The target is a DUF1642 domain-containing protein from Enterobacterales, a bacterial protein whose family name simply records that its function is unknown; the chain used here may be one domain of it. The binder is a nanobody, a single antibody domain of 118 residues that reaches its target mainly through three loops, CDR1, CDR2 and CDR3. Both chains are numbered sequentially from their first residue, so the nanobody numbers do not follow an antibody scheme.

Target sequence: MERSMPKHLQIEMPDGSKWAVPVHVIAMNRAAYYAKNDGVSIEASLNNDTLPLFEADEFEIEDWAANNMNWEDVEHLAVCIGKGGSDYQEGWCNGEKKIIELPAA
Starting nanobody: QVQLVETGGGLVQAGGSLRLSCATSGFTSDILLSGWYRQAPGKERELVASIFFDGYTIYADSVKGRFTISRDNAKNTISLEMNSLKPDDTAVYYCNILTFDGKLKNNWGQGTQVTVSS

Predicted complex (target, then binder):
Amino acid sequence: MERSMPKHLQIEMPDGSKWAVPVHVIAMNRAAYYAKNDGVSIEASLNNDTLPLFEADEFEIEDWAANNMNWEDVEHLAVCIGKGGSDYQEGWCNGEKKIIELPAA
Amino acid sequence: QVQLVETGGGLVQAGGSLRLSCATSGFTSDILLSGWYRQAPGKERELVASIFFDGYTIYADSVKGRFTISRDNAKNTISLEMNSLKPDDTAVYYCNILTFDGKLKNNWGQGTQVTVSS
Repeated sequence: MERSMPKHLQIEMPDGSKWAVPVHVIAMNRAAYYAKNDGVSIEASLNNDTLPLFEADEFEIEDWAANNMNWEDVEHLAVCIGKGGSDYQEGWCNGEKKIIELPAA
Repeated sequence: QVQLVETGGGLVQAGGSLRLSCATSGFTSDILLSGWYRQAPGKERELVASIFFDGYTIYADSVKGRFTISRDNAKNTISLEMNSLKPDDTAVYYCNILTFDGKLKNNWGQGTQVTVSS
């Protein structure tokens, strides 16, 4: 196994922070799911189905993660690669704006 | 009930070595990956190293070349060999296993303190 950083799914969270989740955990979860359904070993499912699929079409990685996994299950594996938008001047200049009326206190 | 017990922590001088061990028991589900995490005071818990079911490994950049994760399936243990320790490695180290039985579940140990003095 190479000790270099593997492929990661980059996610931007609602607070503007960016996180990277290792693709291999997404692959392992899909492989485990279909190993059970298909009556094969997890290793066979991973090597013969999931890894070739993810290599051929990276959208399949995003789709599996979004529809079959929860953030809380993998957040401890995530690396923060961009802090959230605490730049209030940037928000003032370029943030979404709306004119509203506030109720009388 | 999955149980994880970390051992091997302690006080060591910079440049020294430690070997952490995590004894796992009580699992009835597939273990998809195992890992070591650490948390220093005032900081978020961070991944140190993971080893997957298929032997694939991941290391934090800060520990690459110095730390080695390994798994012994006969002893149900996950080990972290830590070499060239630095004061910045001071933290509580936690073992984790991620299991699947139709749903993912994280299982955490209680932690072991590693203190690296200058």

The site on the target is mostly helical. One helix offers His24, Val25, Met28, Asn29, Ala32 and Tyr33; a second offers Ile42, Glu43 and Leu46; a third offers Glu72, Asp73, His76 and Leu77. Pro22, on a strand, and Pro6 and Met69, in loops, sit at the edges. It is a greasy surface interrupted by two histidines and several acids. In the starting model, the nanobody's CDR2 covers His24, Met28 and the second helix, its CDR3 lies along Asn29, Ala32 and Asp73, and its framework residues Tyr37 and Trp108 meet His76.

Structures and effects alike are computed, not measured: each effect comes from comparing how a structure prediction model rates the interface before and after an edit.

Change: L33E in CDR1 together with N96Q in CDR3. Predicted effect on the binder's hold on the target: tighter. In the parent, Leu33 lies against the target's Val25 and Leu77, while Asn96 only grazes His76. In the mutant, Glu33 hydrogen-bonds to His76 and still touches Leu77, and Gln96 also hydrogen-bonds to His76. Polar side chains probably suit the histidine better, though the two edits are not separated. Both are carried forward, so the parent now has Glu33 and Gln96.

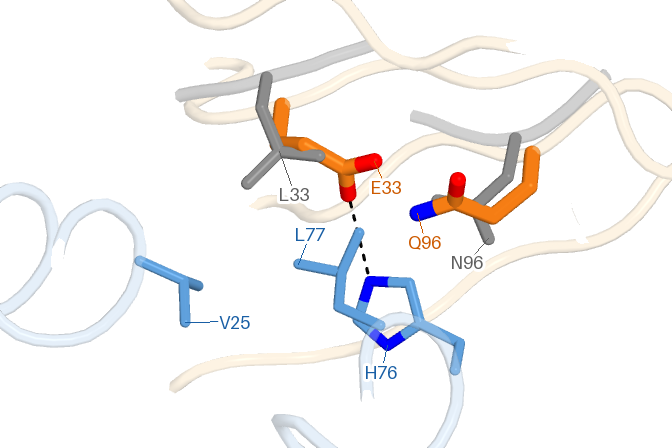
L33E and N96Q beside the target's Val25, His76 and Leu77, with the old side chains gray, the new ones orange and the target's residues blue. In every panel, a dashed line is a polar contact in that particular model; some don't hold up in repeat predictions, and the text doesn't count them.

The thing to know about Y59I in CDR2 paired with L104F in CDR3 is that it is predicted to leave the interaction with the target alone. Residue 59 has no steady contact with the target before or after. Leu104 sits against the target's Asn29 and Asp73; Phe104 keeps both and adds Val25. Elsewhere, the binder's Leu32 lets go of the target's Ala32, so gains and losses may offset each other. The parent stays as it is.

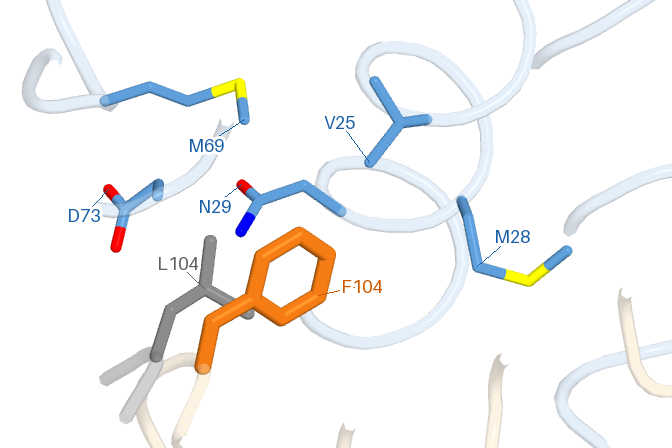
L104F near the target's Val25, Met28, Asn29, Met69 and Asp73.

D54R with I58Q, both in CDR2: predicted binding deteriorates sharply versus the parent. Asp54 hydrogen-bonds to the target's His24, makes a second hydrogen bond to Arg3 through its own backbone, and touches Met28 and Leu46. Ile58 rests on Pro22. The model does not place the mutant reliably, so its new contacts cannot be read. Replacing an acid with a base near Arg3 is a likely problem, but I58Q may share the blame. Neither edit is kept.

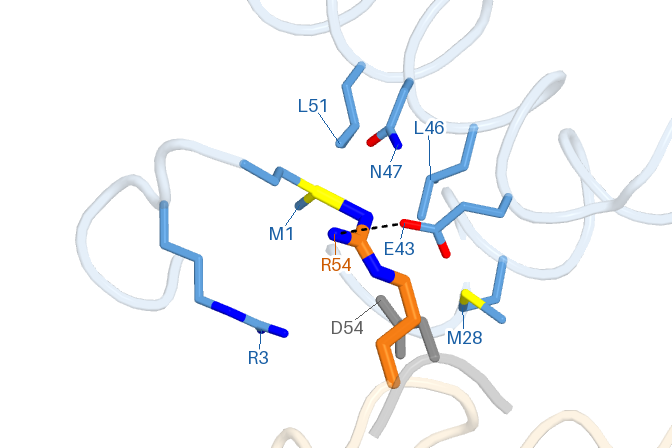
D54R near the target's Arg3, Met28, Glu43 and Leu46.

Change: F100Y in CDR3. Predicted effect on the binder's hold on the target: neither tighter nor looser. Phe100 lies against the target's Ala32 and Tyr33, and Tyr100 touches the same two residues. The edit keeps the aromatic ring and adds one hydroxyl, which finds no new partner in the model. That fits an unchanged result, and the parent keeps Phe100.

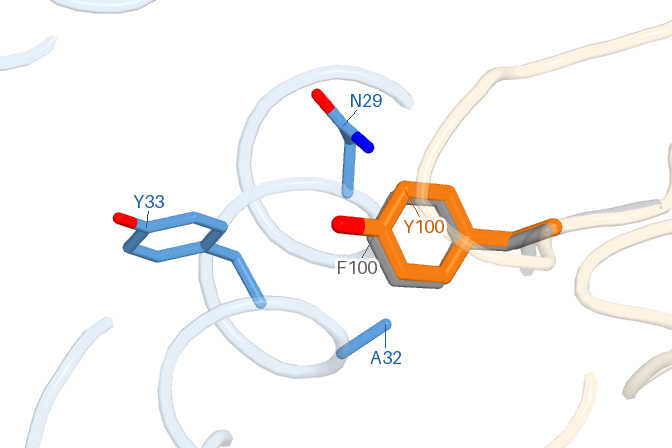
F100Y beside the target's Asn29, Ala32 and Tyr33.

The thing to know about L104H in CDR3 is that it is predicted to weaken the interaction with the target severely. Leu104 of the parent contacts the target's Asn29 and Asp73. One might hope that a histidine would pair with the aspartate, but the model gives no dependable placement for this mutant, so no such pairing can be claimed. The likeliest reason is the loss of a greasy side chain, since the larger but still greasy Phe104 was tolerated alongside Y59I. Leu104 remains.

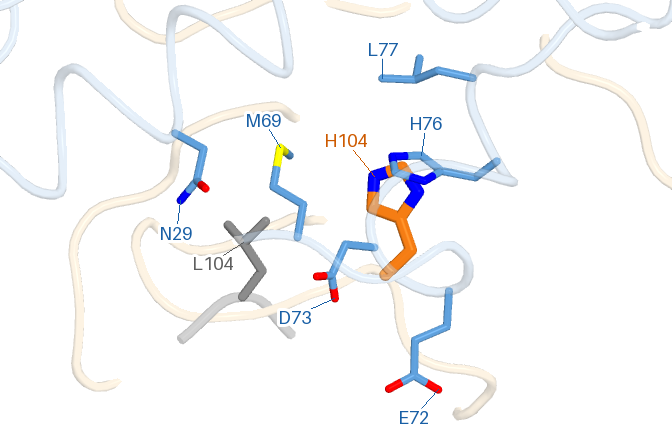
L104H, with the mutant laid onto the parent's pose, near the target's Asn29, Asp73, His76 and Leu77.

Y59W in CDR2: predicted binding holds steady versus the parent. Tyr59 has no steady contact with the target, and neither does Trp59. Small shifts appear elsewhere: the binder's Tyr56 loses its touch on the target's Met5, while Gln96 now rests on His76 as well as bonding to it. A side chain that does not reach the target has little direct influence, which also fits the earlier mutant carrying Y59I. The parent keeps Tyr59.

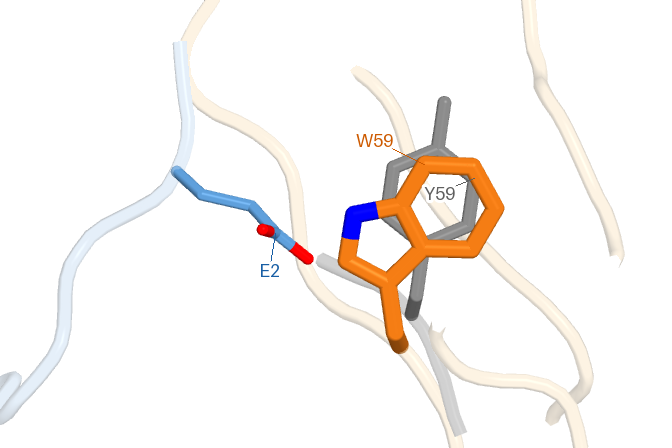
Y59W near the target's Glu2.

Change: D54Y in CDR2. Predicted effect on the binder's hold on the target: much looser. This edit stands alone, so the result belongs to position 54. Asp54 gives the parent its hydrogen bond to the target's His24, its backbone bond to Arg3, and contacts with Met28 and Leu46. The mutant's pose is too uncertain to show what Tyr54 does instead. Losing the negative charge beside a histidine and an arginine is a reasonable explanation, and it fits D54R too. Asp54 stays.

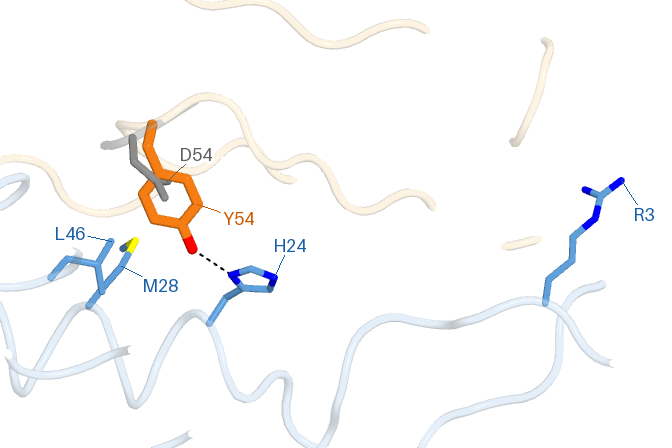
D54Y near the target's Arg3, His24, Met28 and Leu46.

The thing to know about S50R in CDR2 combined with N106S in CDR3 is that it is predicted to weaken the interaction with the target severely. Ser50 only skims the target's Leu77, whereas Asn106 hydrogen-bonds to His76 and lies against it. The mutant has no trustworthy pose. Serine is shorter than asparagine and may not reach His76, but a bulky, charged Arg50 could be just as harmful, and nothing here separates them. Both edits are dropped.

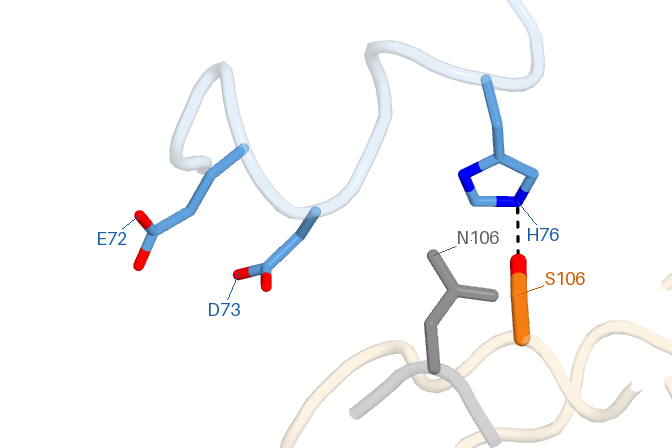
N106S near the target's Glu72, Asp73 and His76.

E33Y in CDR1: predicted binding deteriorates sharply versus the parent. On contacts alone this is surprising. Like Glu33, Tyr33 of the binder hydrogen-bonds to the target's His76 and touches Leu77, and it lies against His76 as well. Around it, however, Gln96 loses its hydrogen bond to His76 and Leu98 loses its contact there. The bulkier ring may disturb these neighbors. The parent keeps Glu33.

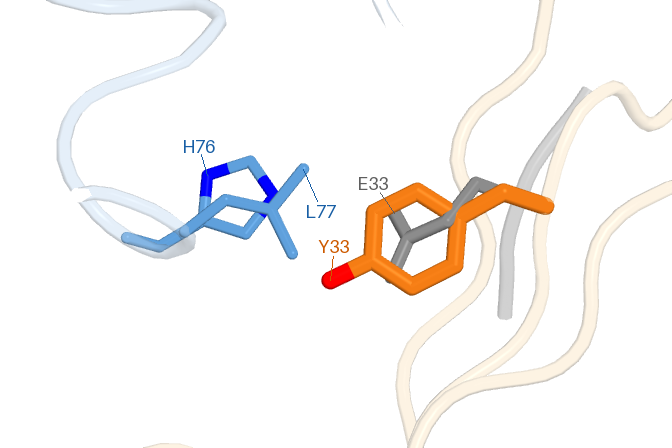
E33Y beside the target's His76 and Leu77.

Change: G55D in CDR2. Predicted effect on the binder's hold on the target: neither tighter nor looser. Gly55 just brushes the target's Arg3, and Asp55 has no steady contact at all. An acid near an arginine might be expected to help, but the model shows no salt bridge forming, which is consistent with the flat result. The parent keeps Gly55.

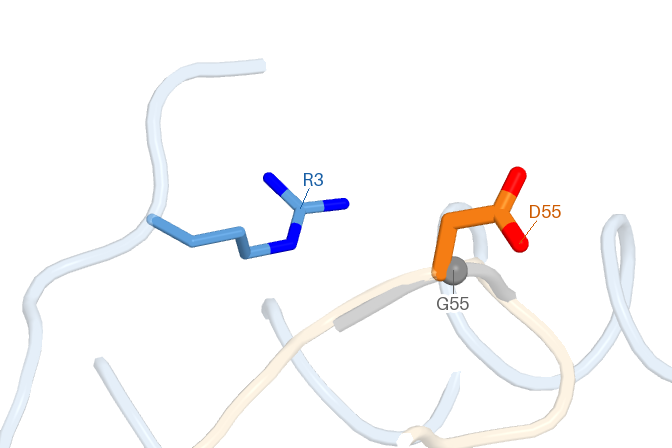
G55D near the target's Arg3.

The thing to know about Y56W in CDR2 with D101N in CDR3 is that it is predicted to leave the interaction with the target alone. Tyr56 touches the target's Ser4, Met5 and His24 and hydrogen-bonds to the backbone of Met5. Trp56 gives up that bond but keeps His24 and reaches Arg3 and Pro6. Residue 101 merely grazes Lys36 in both versions. One large aromatic ring seems able to stand in for another at position 56. Neither edit is adopted.

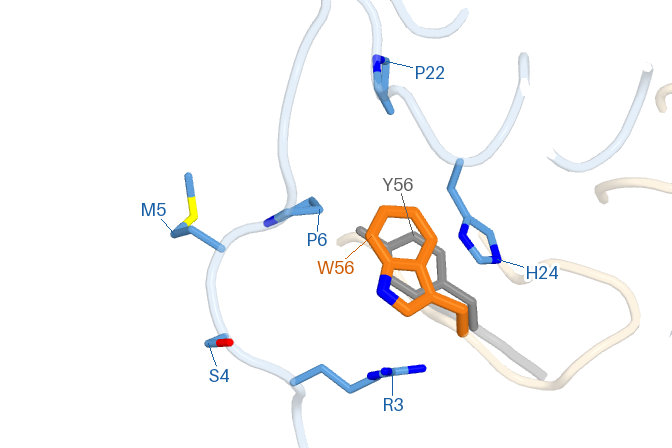
Y56W near the target's Arg3, Met5, Pro6 and His24.

T57S in CDR2 and L98F in CDR3: predicted binding deteriorates sharply versus the parent. Residue 57 has no steady contact either way. Leu98 rests on the target's His76, and Phe98 touches Val25 and Asp73 besides. Yet Gln96 loses its hydrogen bond to His76, and Trp108 loses its contact there. The larger ring may crowd its neighbors, although the pairing leaves the cause unproven. The parent keeps Thr57 and Leu98.

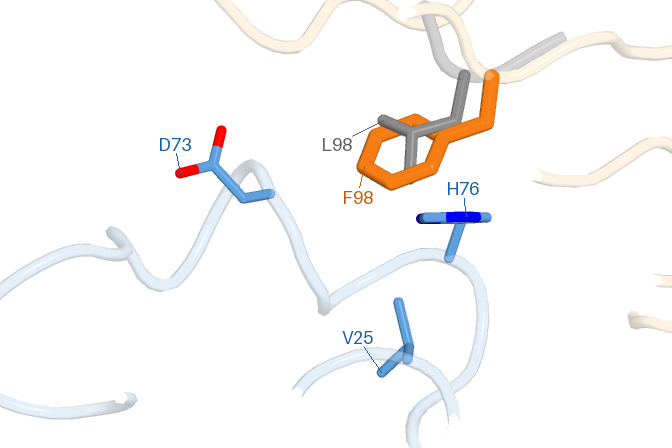
L98F near the target's Val25, Asp73 and His76.

Change: F52Y in CDR2. Predicted effect on the binder's hold on the target: much looser. Phe52 and Tyr52 contact the same target residues, His24, Val25 and Met28, and the binder's Asp101 even gains a salt bridge with Lys36. The contact list therefore does not explain the drop. The added hydroxyl, a polar group set against the greasy Val25 and Met28, is a plausible cause. Phe52 stays.

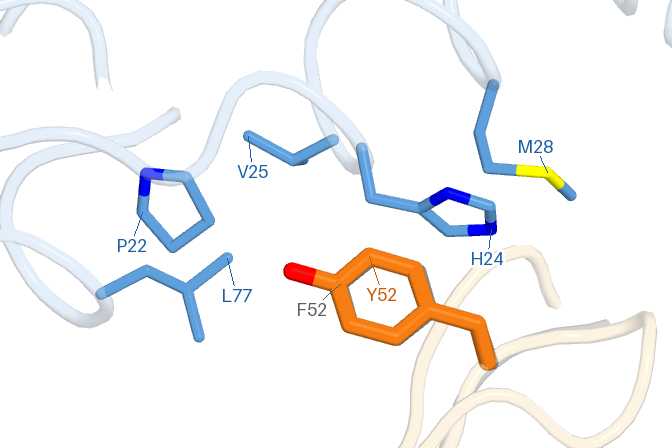
F52Y near the target's Pro22, His24, Val25, Met28 and Leu77.

The thing to know about F53W in CDR2 is that it is predicted to weaken the interaction with the target. Phe53 sits against the target's Met28 and Ile42. Trp53 holds on to Ile42 and gains Glu43, but loses Met28. The larger side chain probably fits this spot less well, trading a greasy neighbor for a charged one. The parent keeps Phe53.

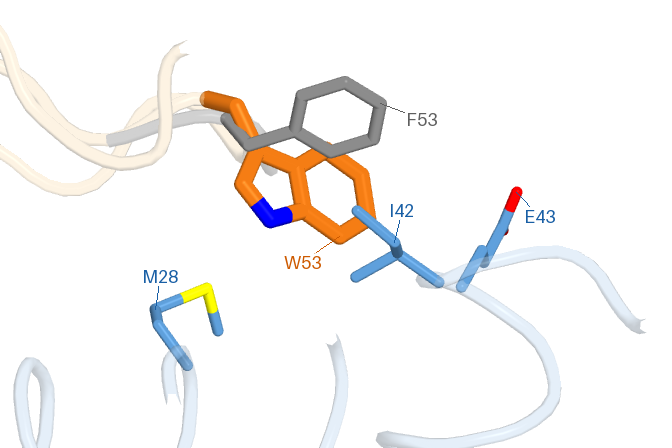
F53W near the target's Met28, Ile42 and Glu43.

L104I in CDR3: predicted binding deteriorates versus the parent. Ile104 touches the target's Asn29 and Asp73, just as Leu104 does, so its own contacts do not account for the change. What does differ is that Gln96 loses its hydrogen bond to His76. Isoleucine is as greasy as leucine but branches differently, and that shape may suit the spot less well. Leu104 is retained.

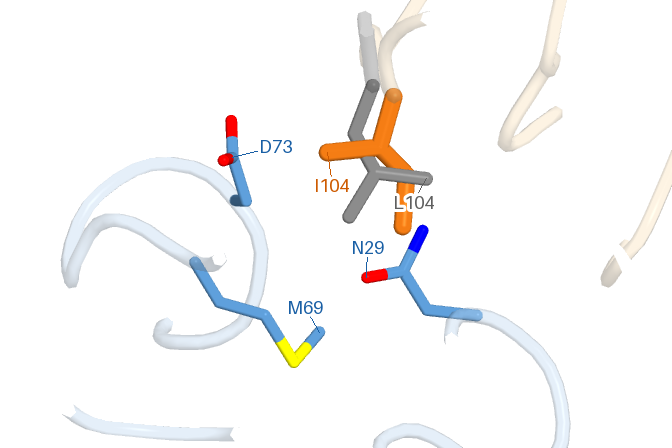
L104I near the target's Asn29, Met69 and Asp73.

Change: F53L in CDR2. Predicted effect on the binder's hold on the target: tighter. Leu53 keeps both of Phe53's contacts, Met28 and Ile42 on the target, and the neighboring Asp54 now touches Glu43. A smaller greasy side chain seems to suit this spot, in line with the loss predicted for the larger tryptophan. The edit is carried forward, so the parent now has Leu53 along with Glu33 and Gln96.

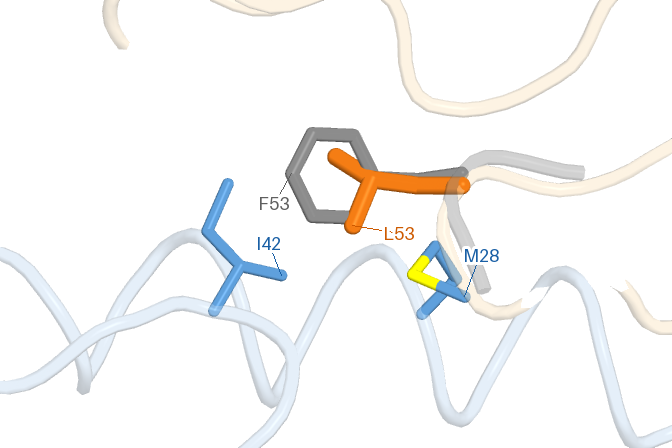
F53L beside the target's Met28 and Ile42.

The thing to know about L32E in CDR1 is that it is predicted to weaken the interaction with the target. Leu32 lies against the target's Met28 and Ala32. Glu32 keeps both, touches Asn29 and hydrogen-bonds to it. More contacts do not bring a better prediction here, probably because a charged group sits poorly beside Met28 and Ala32. The parent keeps Leu32.

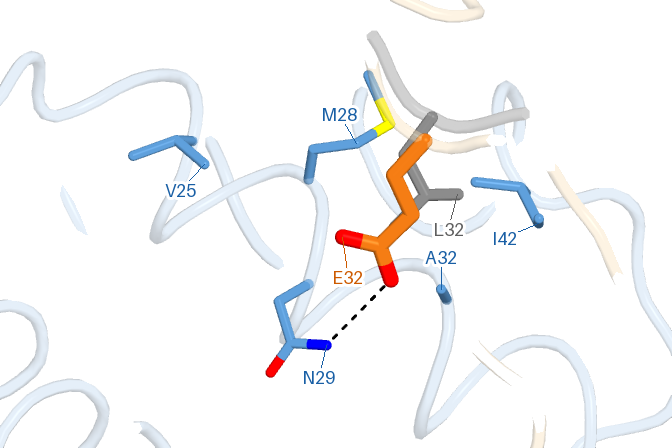
L32E near the target's Val25, Met28, Asn29 and Ala32.

F52S in CDR2 with L98N in CDR3: predicted binding deteriorates sharply versus the parent. Phe52 covers the target's His24, Val25 and Met28, while Ser52 only skims His24 and Met28. Leu98 rests on His76, which Asn98 hardly reaches. Tyr37 and Asn106 of the binder also lose their hydrogen bonds at His76. Two greasy side chains become small or polar at once, a likely reason for the drop, but their shares cannot be told apart. Both originals stay.

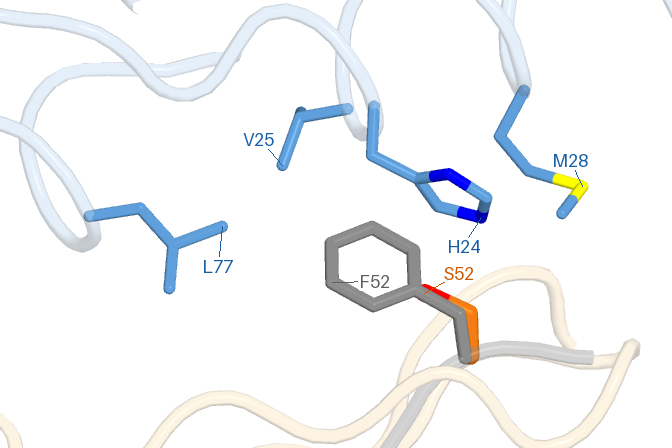
F52S near the target's His24, Val25, Met28 and Leu77.

Change: L32P in CDR1 together with D54N in CDR2. Predicted effect on the binder's hold on the target: much looser. Leu32 contacts the target's Met28 and Ala32; Asp54 hydrogen-bonds to His24 and touches Met28, Glu43 and Leu46. The mutant has no reliable pose to compare. Asparagine is close to aspartate in size but lacks its charge, which may matter beside His24, while proline could alter the CDR1 loop. The pair does not reveal which edit does more. Neither is kept.

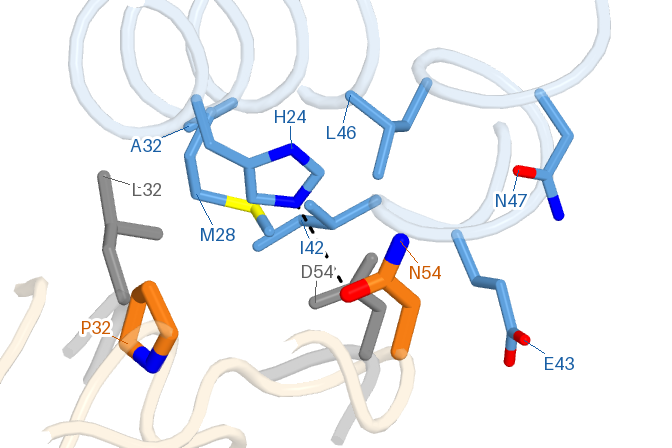
L32P and D54N near the target's His24, Met28, Ala32, Ile42, Glu43 and Leu46.

The best design overall is therefore the start plus L33E, N96Q and F53L, and it is predicted to bind far better than the starting nanobody.

Final nanobody: QVQLVETGGGLVQAGGSLRLSCATSGFTSDILESGWYRQAPGKERELVASIFLDGYTIYADSVKGRFTISRDNAKNTISLEMNSLKPDDTAVYYCQILTFDGKLKNNWGQGTQVTVSS

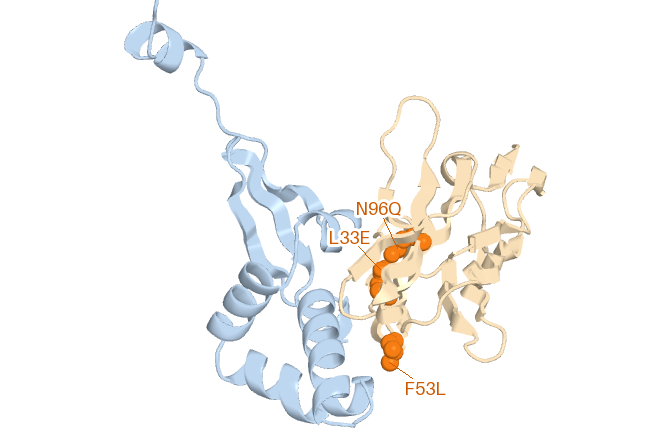
The whole final complex, with the target pale blue, the binder pale orange and the side chains that differ from the start shown as orange spheres.

What the predictions favor is a greasy binding face with a few well-placed polar groups. Against the target's Val25, Met28, Ala32 and Ile42, they favor Phe52, Leu32 and a modest Leu53 on the binder. A hydroxyl at 52, a charge at 32 or a tryptophan at 53 is predicted to cost binding. At 104, beside Asn29 and Asp73, leucine is the safest choice: isoleucine and histidine both score worse, while phenylalanine looks tolerable, though it was tried only with Y59I.

Around the target's His76, the predictions favor Glu33 and Gln96, introduced together, with Asn106 and Leu98 left in place. The case for those last two rests on paired edits and is less certain. Beside His24, position 54 wants an aspartate; arginine, tyrosine and asparagine all coincide with large predicted losses, but only tyrosine was tested alone. An aromatic ring serves at 100, and apparently at 56. Positions 55 and 59 look permissive, at least for the changes tried. Above all, a longer contact list is no guarantee: E33Y, L32E and the mutant carrying L98F all gain contacts with the target at the edited position, yet are predicted to bind worse.